User: The target is a GW dipeptide domain-containing protein from an unclassified Enterococcus.

Target sequence: MANTRVTVEIQKYKMLHKDQKYSVDTLPWGMSGYVKKANSKDYAGKVIKLTQQAGPYYYSPDLKGWIDYKALDTVEKINQALTIKNGGYQINPLPWYQGVPVLGNTKDNIGKKVTATGKKGGYYYISNLGWIDHRAF

Starting minibinder: MKKKKKKKLLFFFFGVSDEEFKEFSDKYFTEEFKGSSPPKSKKEIKEYMEEYFFDYDYTEKEKELNENFLFLMFDAYLEIKKQ

Predicted starting complex, target first:
Amino acid sequence: MANTRVTVEIQKYKMLHKDQKYSVDTLPWGMSGYVKKANSKDYAGKVIKLTQQAGPYYYSPDLKGWIDYKALDTVEKINQALTIKNGGYQINPLPWYQGVPVLGNTKDNIGKKVTATGKKGGYYYISNLGWIDHRAF
Amino acid sequence: MKKKKKKKLLFFFFGVSDEEFKEFSDKYFTEEFKGSSPPKSKKEIKEYMEEYFFDYDYTEKEKELNENFLFLMFDAYLEIKKQ
Repeated sequence: MANTRVTVEIQKYKMLHKDQKYSVDTLPWGMSGYVKKANSKDYAGKVIKLTQQAGPYYYSPDLKGWIDYKALDTVEKINQALTIKNGGYQINPLPWYQGVPVLGNTKDNIGKKVTATGKKGGYYYISNLGWIDHRAF
Repeated sequence: MKKKKKKKLLFFFFGVSDEEFKEFSDKYFTEEFKGSSPPKSKKEIKEYMEEYFFDYDYTEKEKELNENFLFLMFDAYLEIKKQ
């Protein structure tokens, strides 16, 4: 019973795409009873918290509504094995972003073999850890 | 798990009927695969999700949970195509 939830509870921070225009709705778009509340263009480039997911749709308390996954900024997907060699680098929910809680530090992970699954600028997203400056490797 | 139990949970969370969920699901797959053949099996849905839907930061658990939701949508889509 407890594991039959239809939506996925998440805690992610994402940036809204600067150019995409998607509705922000009271329910996932097209679901009966949905009402448009806003357009994602009005929040272009804003970092938002995502707390639920229902297939292709996310709920954000910052938007107080549901939005299509395509409204979110994209990141280069990669698959690269790395080893954390240098401490003192923050592990963050977004690359170089300040204003959300820091997830950890590379000092507690030296020697750990990890997989990088995303890349943006001088930062790698490390599976199950977060965004880390490339100089930590 | 029985379909009735899963459909009741969807109604409970979103306030939509079984028929409304079918129409929502049909619209999604029709629009998502506009100009191409929609997937014909859950295997094809899973391959699609791995290539295009899952983002860089999905955990294996999140993949499993989102697969379950997409499979409910796909089952509903197929039911409406049988009618």

All structures and binding outcomes here are computed predictions, not measurements.

What is Y to W at binder position 28 likely to do to binding?

Expert: Likely enhance it, so this variant becomes the best design so far. In helix 2, the tyrosine rests on target P56, while tryptophan reaches both P56 and Y57, probably thanks to its broader ring. Binder E32 also gains a hydrogen bond to target Y69, though binder L70 leaves target G55.

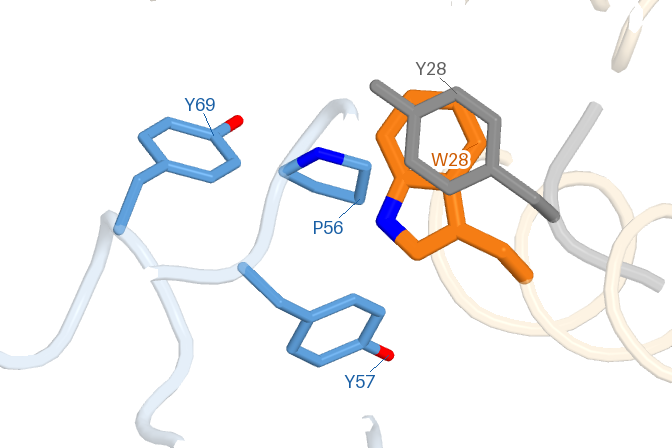
Y to W at position 28, with the old side chain gray, the new one orange and target P56, Y57 and Y69 blue. Here and below, any dashes link polar atoms that lie close in one sampled model; the text follows the consensus of the predictions, so the two can differ.

User: Does F to Y at position 69 undermine what the best design so far does well?

Expert: Yes, predicted binding weakens, so phenylalanine stays. Both rings, in helix 4, lie against target V6, A54 and G55, but tyrosine loses target R5, as do binder D18 and L72. The added hydroxyl may fit poorly on this largely nonpolar patch.

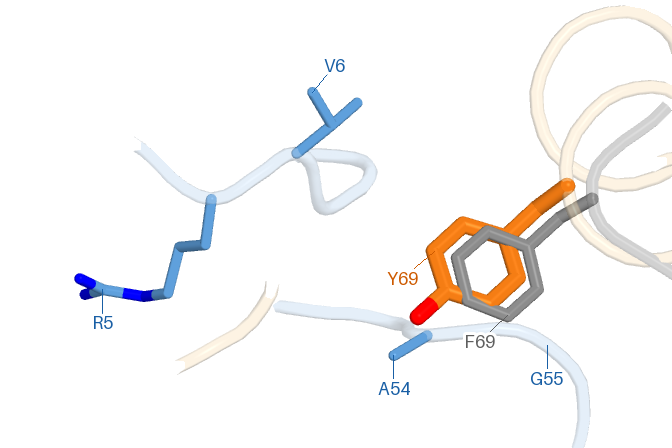
F to Y at position 69, with target R5, V6, A54 and G55.

User: Do D to E at position 55, E to D at position 62 and N to R at position 66 strengthen the binder's hold?

Expert: No, predicted binding gets far weaker, and the variant is dropped. Beforehand, binder D55 and E62 form salt bridges with target K14 and K12 respectively, and binder N66 hydrogen-bonds to target Q53. The variant cannot be placed reliably on the target. Altered reach and charge may disrupt these pairings, but no single replacement can be blamed.

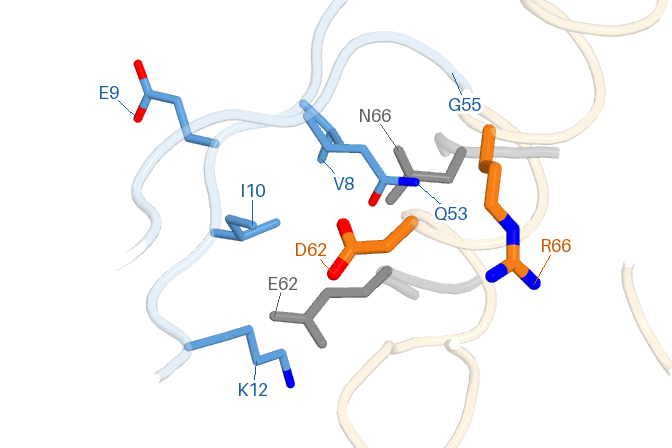
N to R at position 66 and E to D at position 62, with target V8, I10, K12 and Q53.

User: What are F to N at position 13, F to Y at position 24 and Y to D at position 56 likely to do?

Expert: Likely diminish binding greatly, so none is kept. Binder Y56, in a loop, nestles against target V75, Y125 and W131, whereas aspartate finds no lasting contact. Position 13 loses target N3 and V6, and position 24 keeps only M31 and Y57 of its target partners. Lost aromatic packing is a plausible cause, though the effects are entangled.

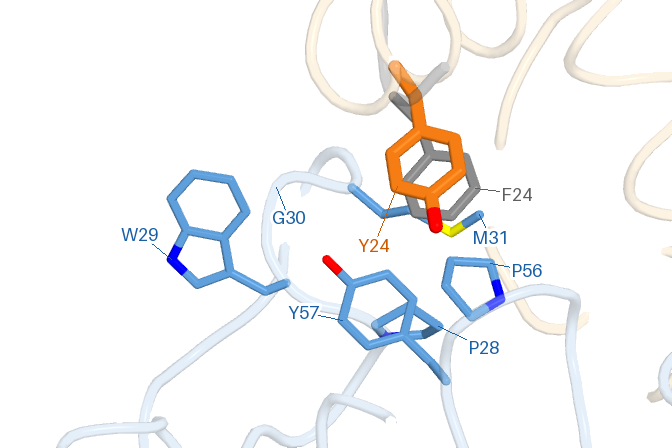
F to Y at position 24, with target P28, W29, G30, M31 and Y57.

User: Do F to S at position 24, F to I at position 53 and Y to T at position 58 undermine the design?

Expert: No, they are predicted to build on it, and all three carry forward. Serine in helix 2 covers less surface than phenylalanine but hydrogen-bonds to the backbone of target W29. Isoleucine in helix 3 keeps target P56 and Y69 while leaving G55. Threonine gives up hydrogen bonds to target Q53 and Y58. Elsewhere, binder W28 gains a hydrogen bond to target D68. The credit belongs to the combination.

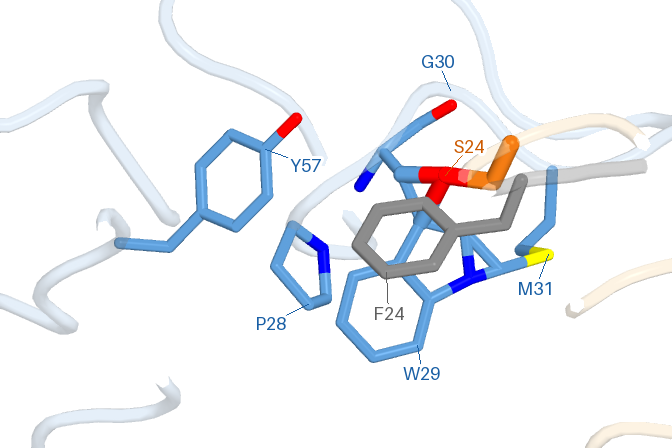
F to S at position 24, with target P28, W29, G30, M31 and Y57.

User: Do E to L at position 20, W to M at position 28 and E to Q at position 50 tighten the hold?

Expert: No, modelled binding falls sharply, and they are discarded. Methionine still meets target P56 and Y57 but lacks tryptophan's ring NH for bonding to target D68. Position 20 loses its faint contacts, and position 50 its backbone hydrogen bond to target K77. Binder S24 and E32 also lose hydrogen bonds, suggesting that helix 2 sits less securely.

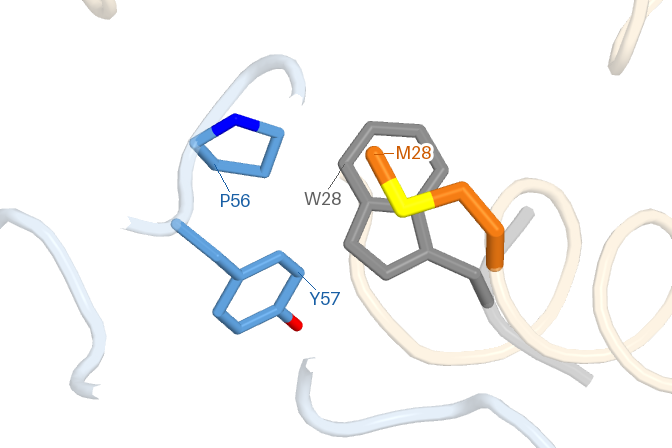
W to M at position 28 near target P56 and Y57, with the old binder overlaid on the new pose.

User: What is E to W at position 62 likely to do?

Expert: Likely diminish binding severely, so glutamate remains. From helix 4, it touches target I10 and forms a salt bridge with target K12. Tryptophan meets target R5 and V8 instead, and the binder shifts. Losing the charge pair, adding bulk, or both may displace it.

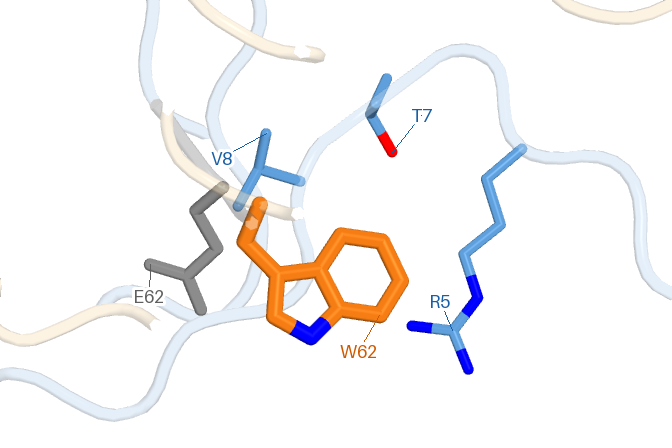
E to W at position 62 near target R5, T7 and V8, with the old binder overlaid on the new pose.

User: Does D to Q at position 18 undermine binding?

Expert: No, it keeps pace in the predictions, though it is not adopted. The aspartate in helix 2 forms a salt bridge with target R5, while neutral glutamine has no steady partner. That bridge appears dispensable.

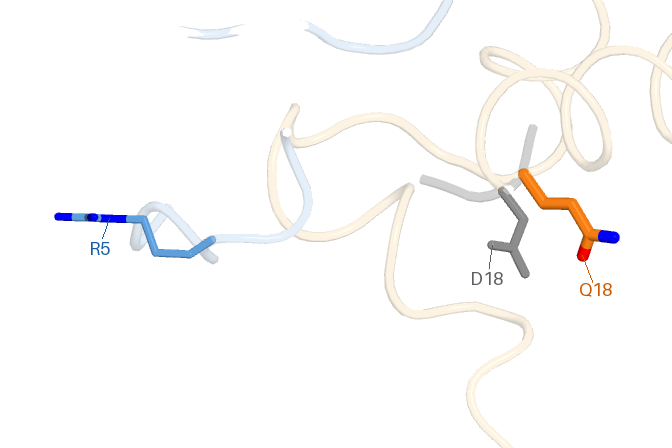
D to Q at position 18, with target R5.

User: Does L to Q at position 9 strengthen the hold?

Expert: No, predicted binding stays roughly where it was, and leucine is retained. This helix 1 leucine has no persistent target contact, and glutamine only grazes target T7 and E9, so there seems little to gain or lose.

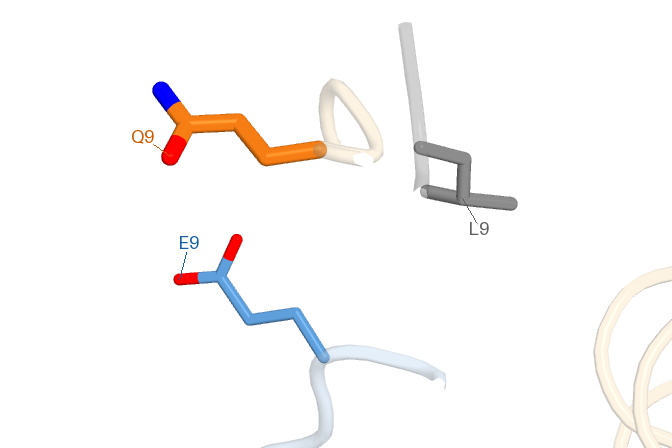
L to Q at position 9, with target E9.

User: What are F to Y at position 14, I to L at position 53 and L to M at position 72 likely to do?

Expert: Likely diminish binding, so the best design so far stands. Binder F14, in a loop, leans on target L27 and W66, which tyrosine lets go. Leucine at 53 adds target G55 to P56 and Y69, and methionine at 72 stays on target R5. These contacts do not reveal which replacement is responsible.

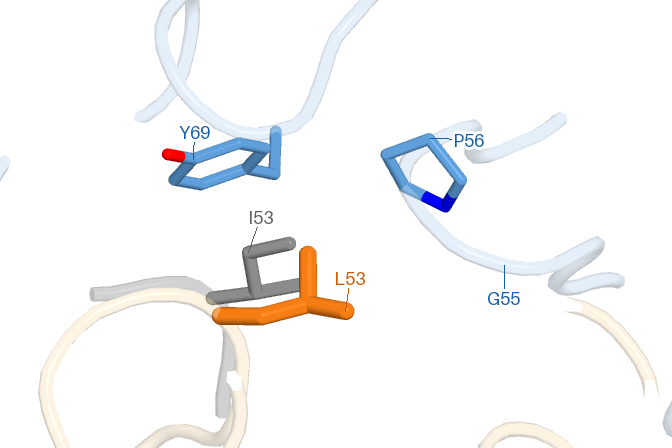
I to L at position 53, with target G55, P56 and Y69.

User: Do F to L at position 11, F to W at position 14 and Y to Q at position 56 undermine the design?

Expert: Yes, computed binding is weaker, and none is kept. Position 11 loses its backbone pairing with target T7, and position 14 disengages. Glutamine at 56 preserves the packing and the backbone hydrogen bond to target T117, but not the hydrogen bond to target W131. Any of these losses could contribute.

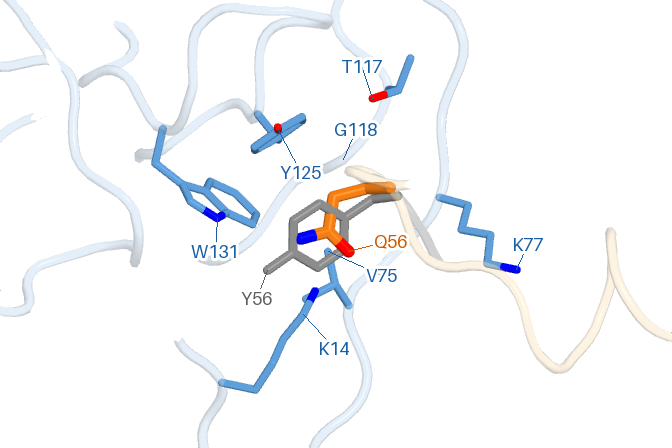
Y to Q at position 56, with target V75, T117, G118, Y125 and W131.

User: Does F to W at position 54 strengthen the hold?

Expert: Yes, it strengthens predicted binding and joins the best design so far. Either loop residue makes the same backbone hydrogen bond to target K77, so the direct contacts do not explain the gain. Binder L70 now settles onto target G55 and P56, which suggests an indirect effect.

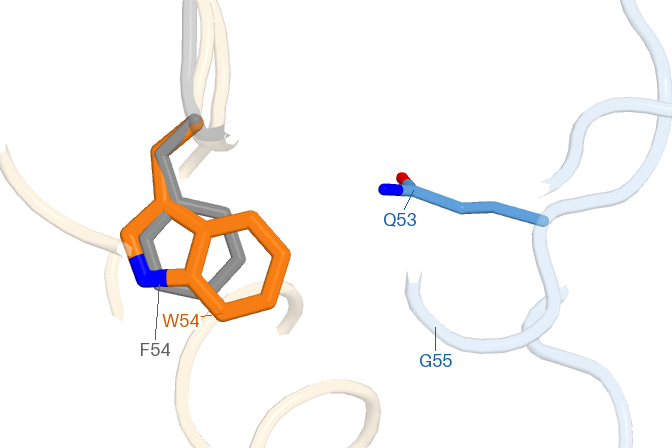
F to W at position 54, with target Q53 and G55.

User: What is L to D at position 70 likely to do?

Expert: Likely diminish binding drastically, so leucine stays. It covers target G55 and P56 from helix 4, whereas the aspartate variant has no dependable docking arrangement. Burying a charge against this nonpolar surface is probably costly.

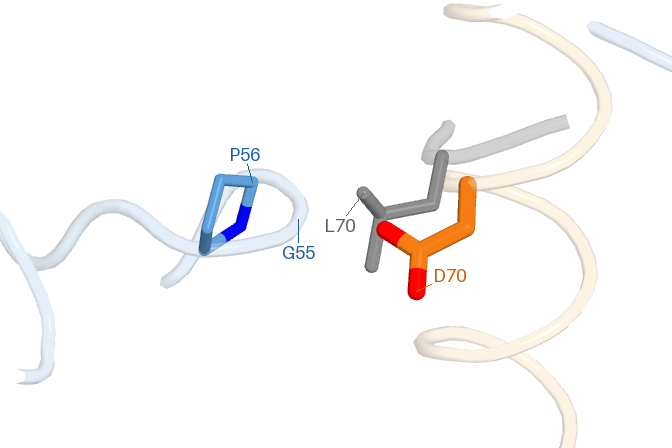
L to D at position 70 near target G55 and P56, with the variant overlaid on the earlier pose.

User: Does F to Y at position 14, on its own, undermine binding?

Expert: No, it is predicted to keep pace, but is not carried forward. Tyrosine loses phenylalanine's contacts with target L27, P28 and M31. Binder F13 picks up the latter two and binder V16 also reaches target M31, perhaps compensating. This hints that the earlier setback involving this replacement owes more to position 53 or 72, although the surrounding design differs.

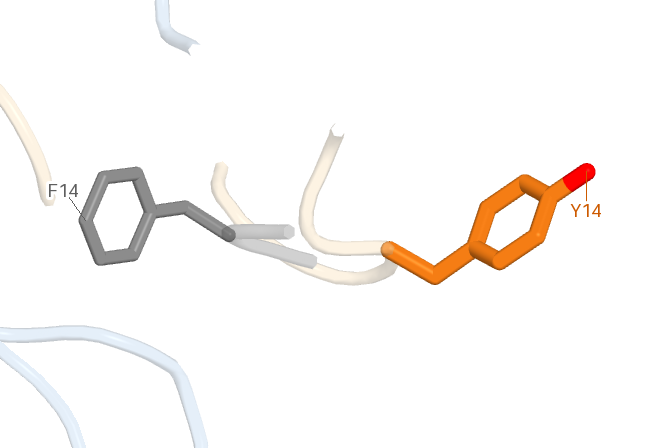
F to Y at position 14, with the old binder overlaid on the new pose and no target residue near enough to draw.

User: Does D to N at position 18 improve the grip?

Expert: No, expected binding is about the same, and aspartate remains. Neither residue engages the target steadily in this design. As with glutamine, removing the charge seems to matter little.

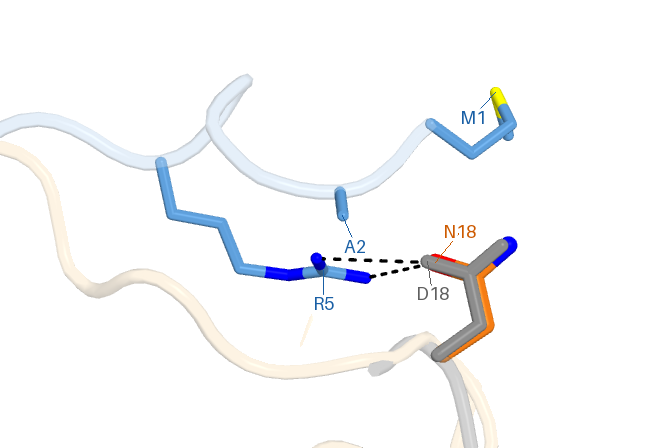
D to N at position 18, with target M1, A2 and R5.

User: What is L to A at position 10 likely to do to binding?

Expert: Likely nothing, so the design is unchanged. Leucine in helix 1 rests against target R5, while the smaller alanine merely brushes target V6, T7 and V8. The leucine contact apparently contributes little.

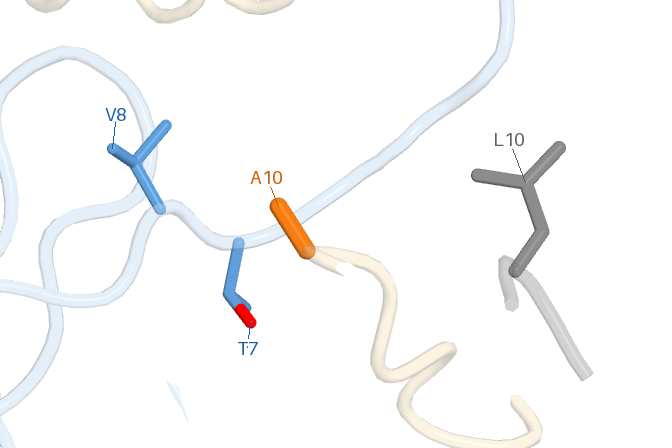
L to A at position 10 near target T7 and V8, with the old binder overlaid on the new pose.

User: Does I to F at position 53 undermine the best design so far?

Expert: Yes, predicted binding is far weaker, so isoleucine stays. Restoring phenylalanine keeps target P56 and Y69 and adds G55, but binder L70 loses target G55 and P56, and binder N66 loses target V8. The ring may crowd helix 4 off this patch. Leucine at 53 also reaches target G55 in a less favored variant, which fits that reading without proving it.

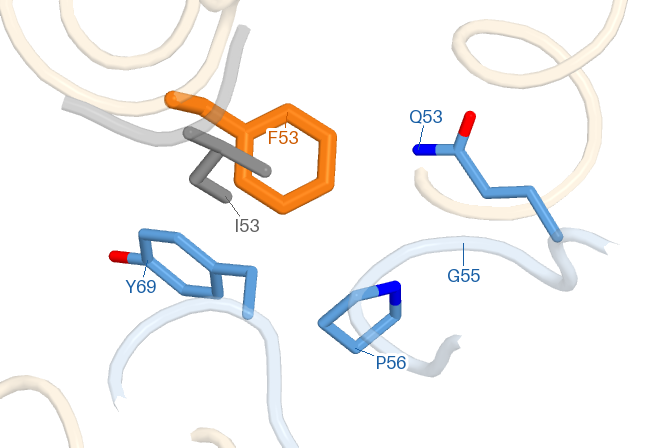
I to F at position 53, with target Q53, G55, P56 and Y69.

User: Which design is best overall?

Expert: It combines F to S at position 24, Y to W at position 28, F to I at position 53, F to W at position 54 and Y to T at position 58. It is predicted to bind far better than the start, with a confidently modelled interface.

Final sequence: MKKKKKKKLLFFFFGVSDEEFKESSDKWFTEEFKGSSPPKSKKEIKEYMEEYIWDYDTTEKEKELNENFLFLMFDAYLEIKKQ

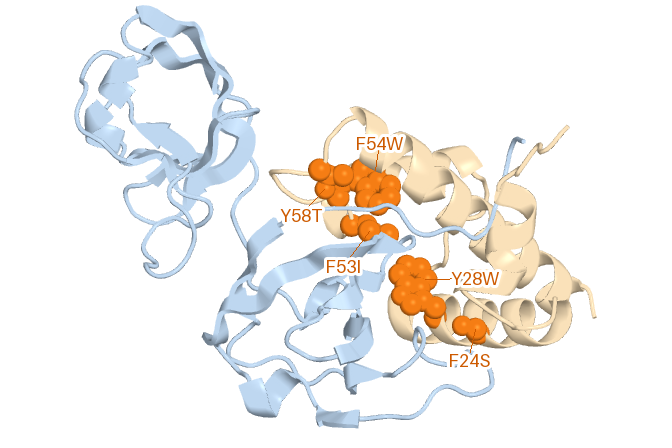
The final complex, with the target pale blue, the binder pale orange and side chains that differ from the start as orange spheres.

User: What does this target want from a binder?

Expert: The predictions favor well-fitted nonpolar cover around target G55 and P56, from binder W28, I53, F69 and L70. Size is specific to each site: tryptophan is favored at binder positions 28 and 54, but the more compact isoleucine at 53.

Around that patch, they favor keeping acidic binder D55, D57 and E62 opposite target K12 and K14, binder Y56 against target Y125 and W131, and small hydrogen-bonding side chains at binder positions 24 and 66. Of these, only position 62 is tested alone, and 57 is never varied. Binder positions 9, 10, 14 and 18 tolerate the single replacements tried.

For predicted binding, the choices to avoid in the binder are tyrosine at 69 and, above all, phenylalanine at 53, tryptophan in place of the acid at 62, and aspartate in place of the leucine at 70.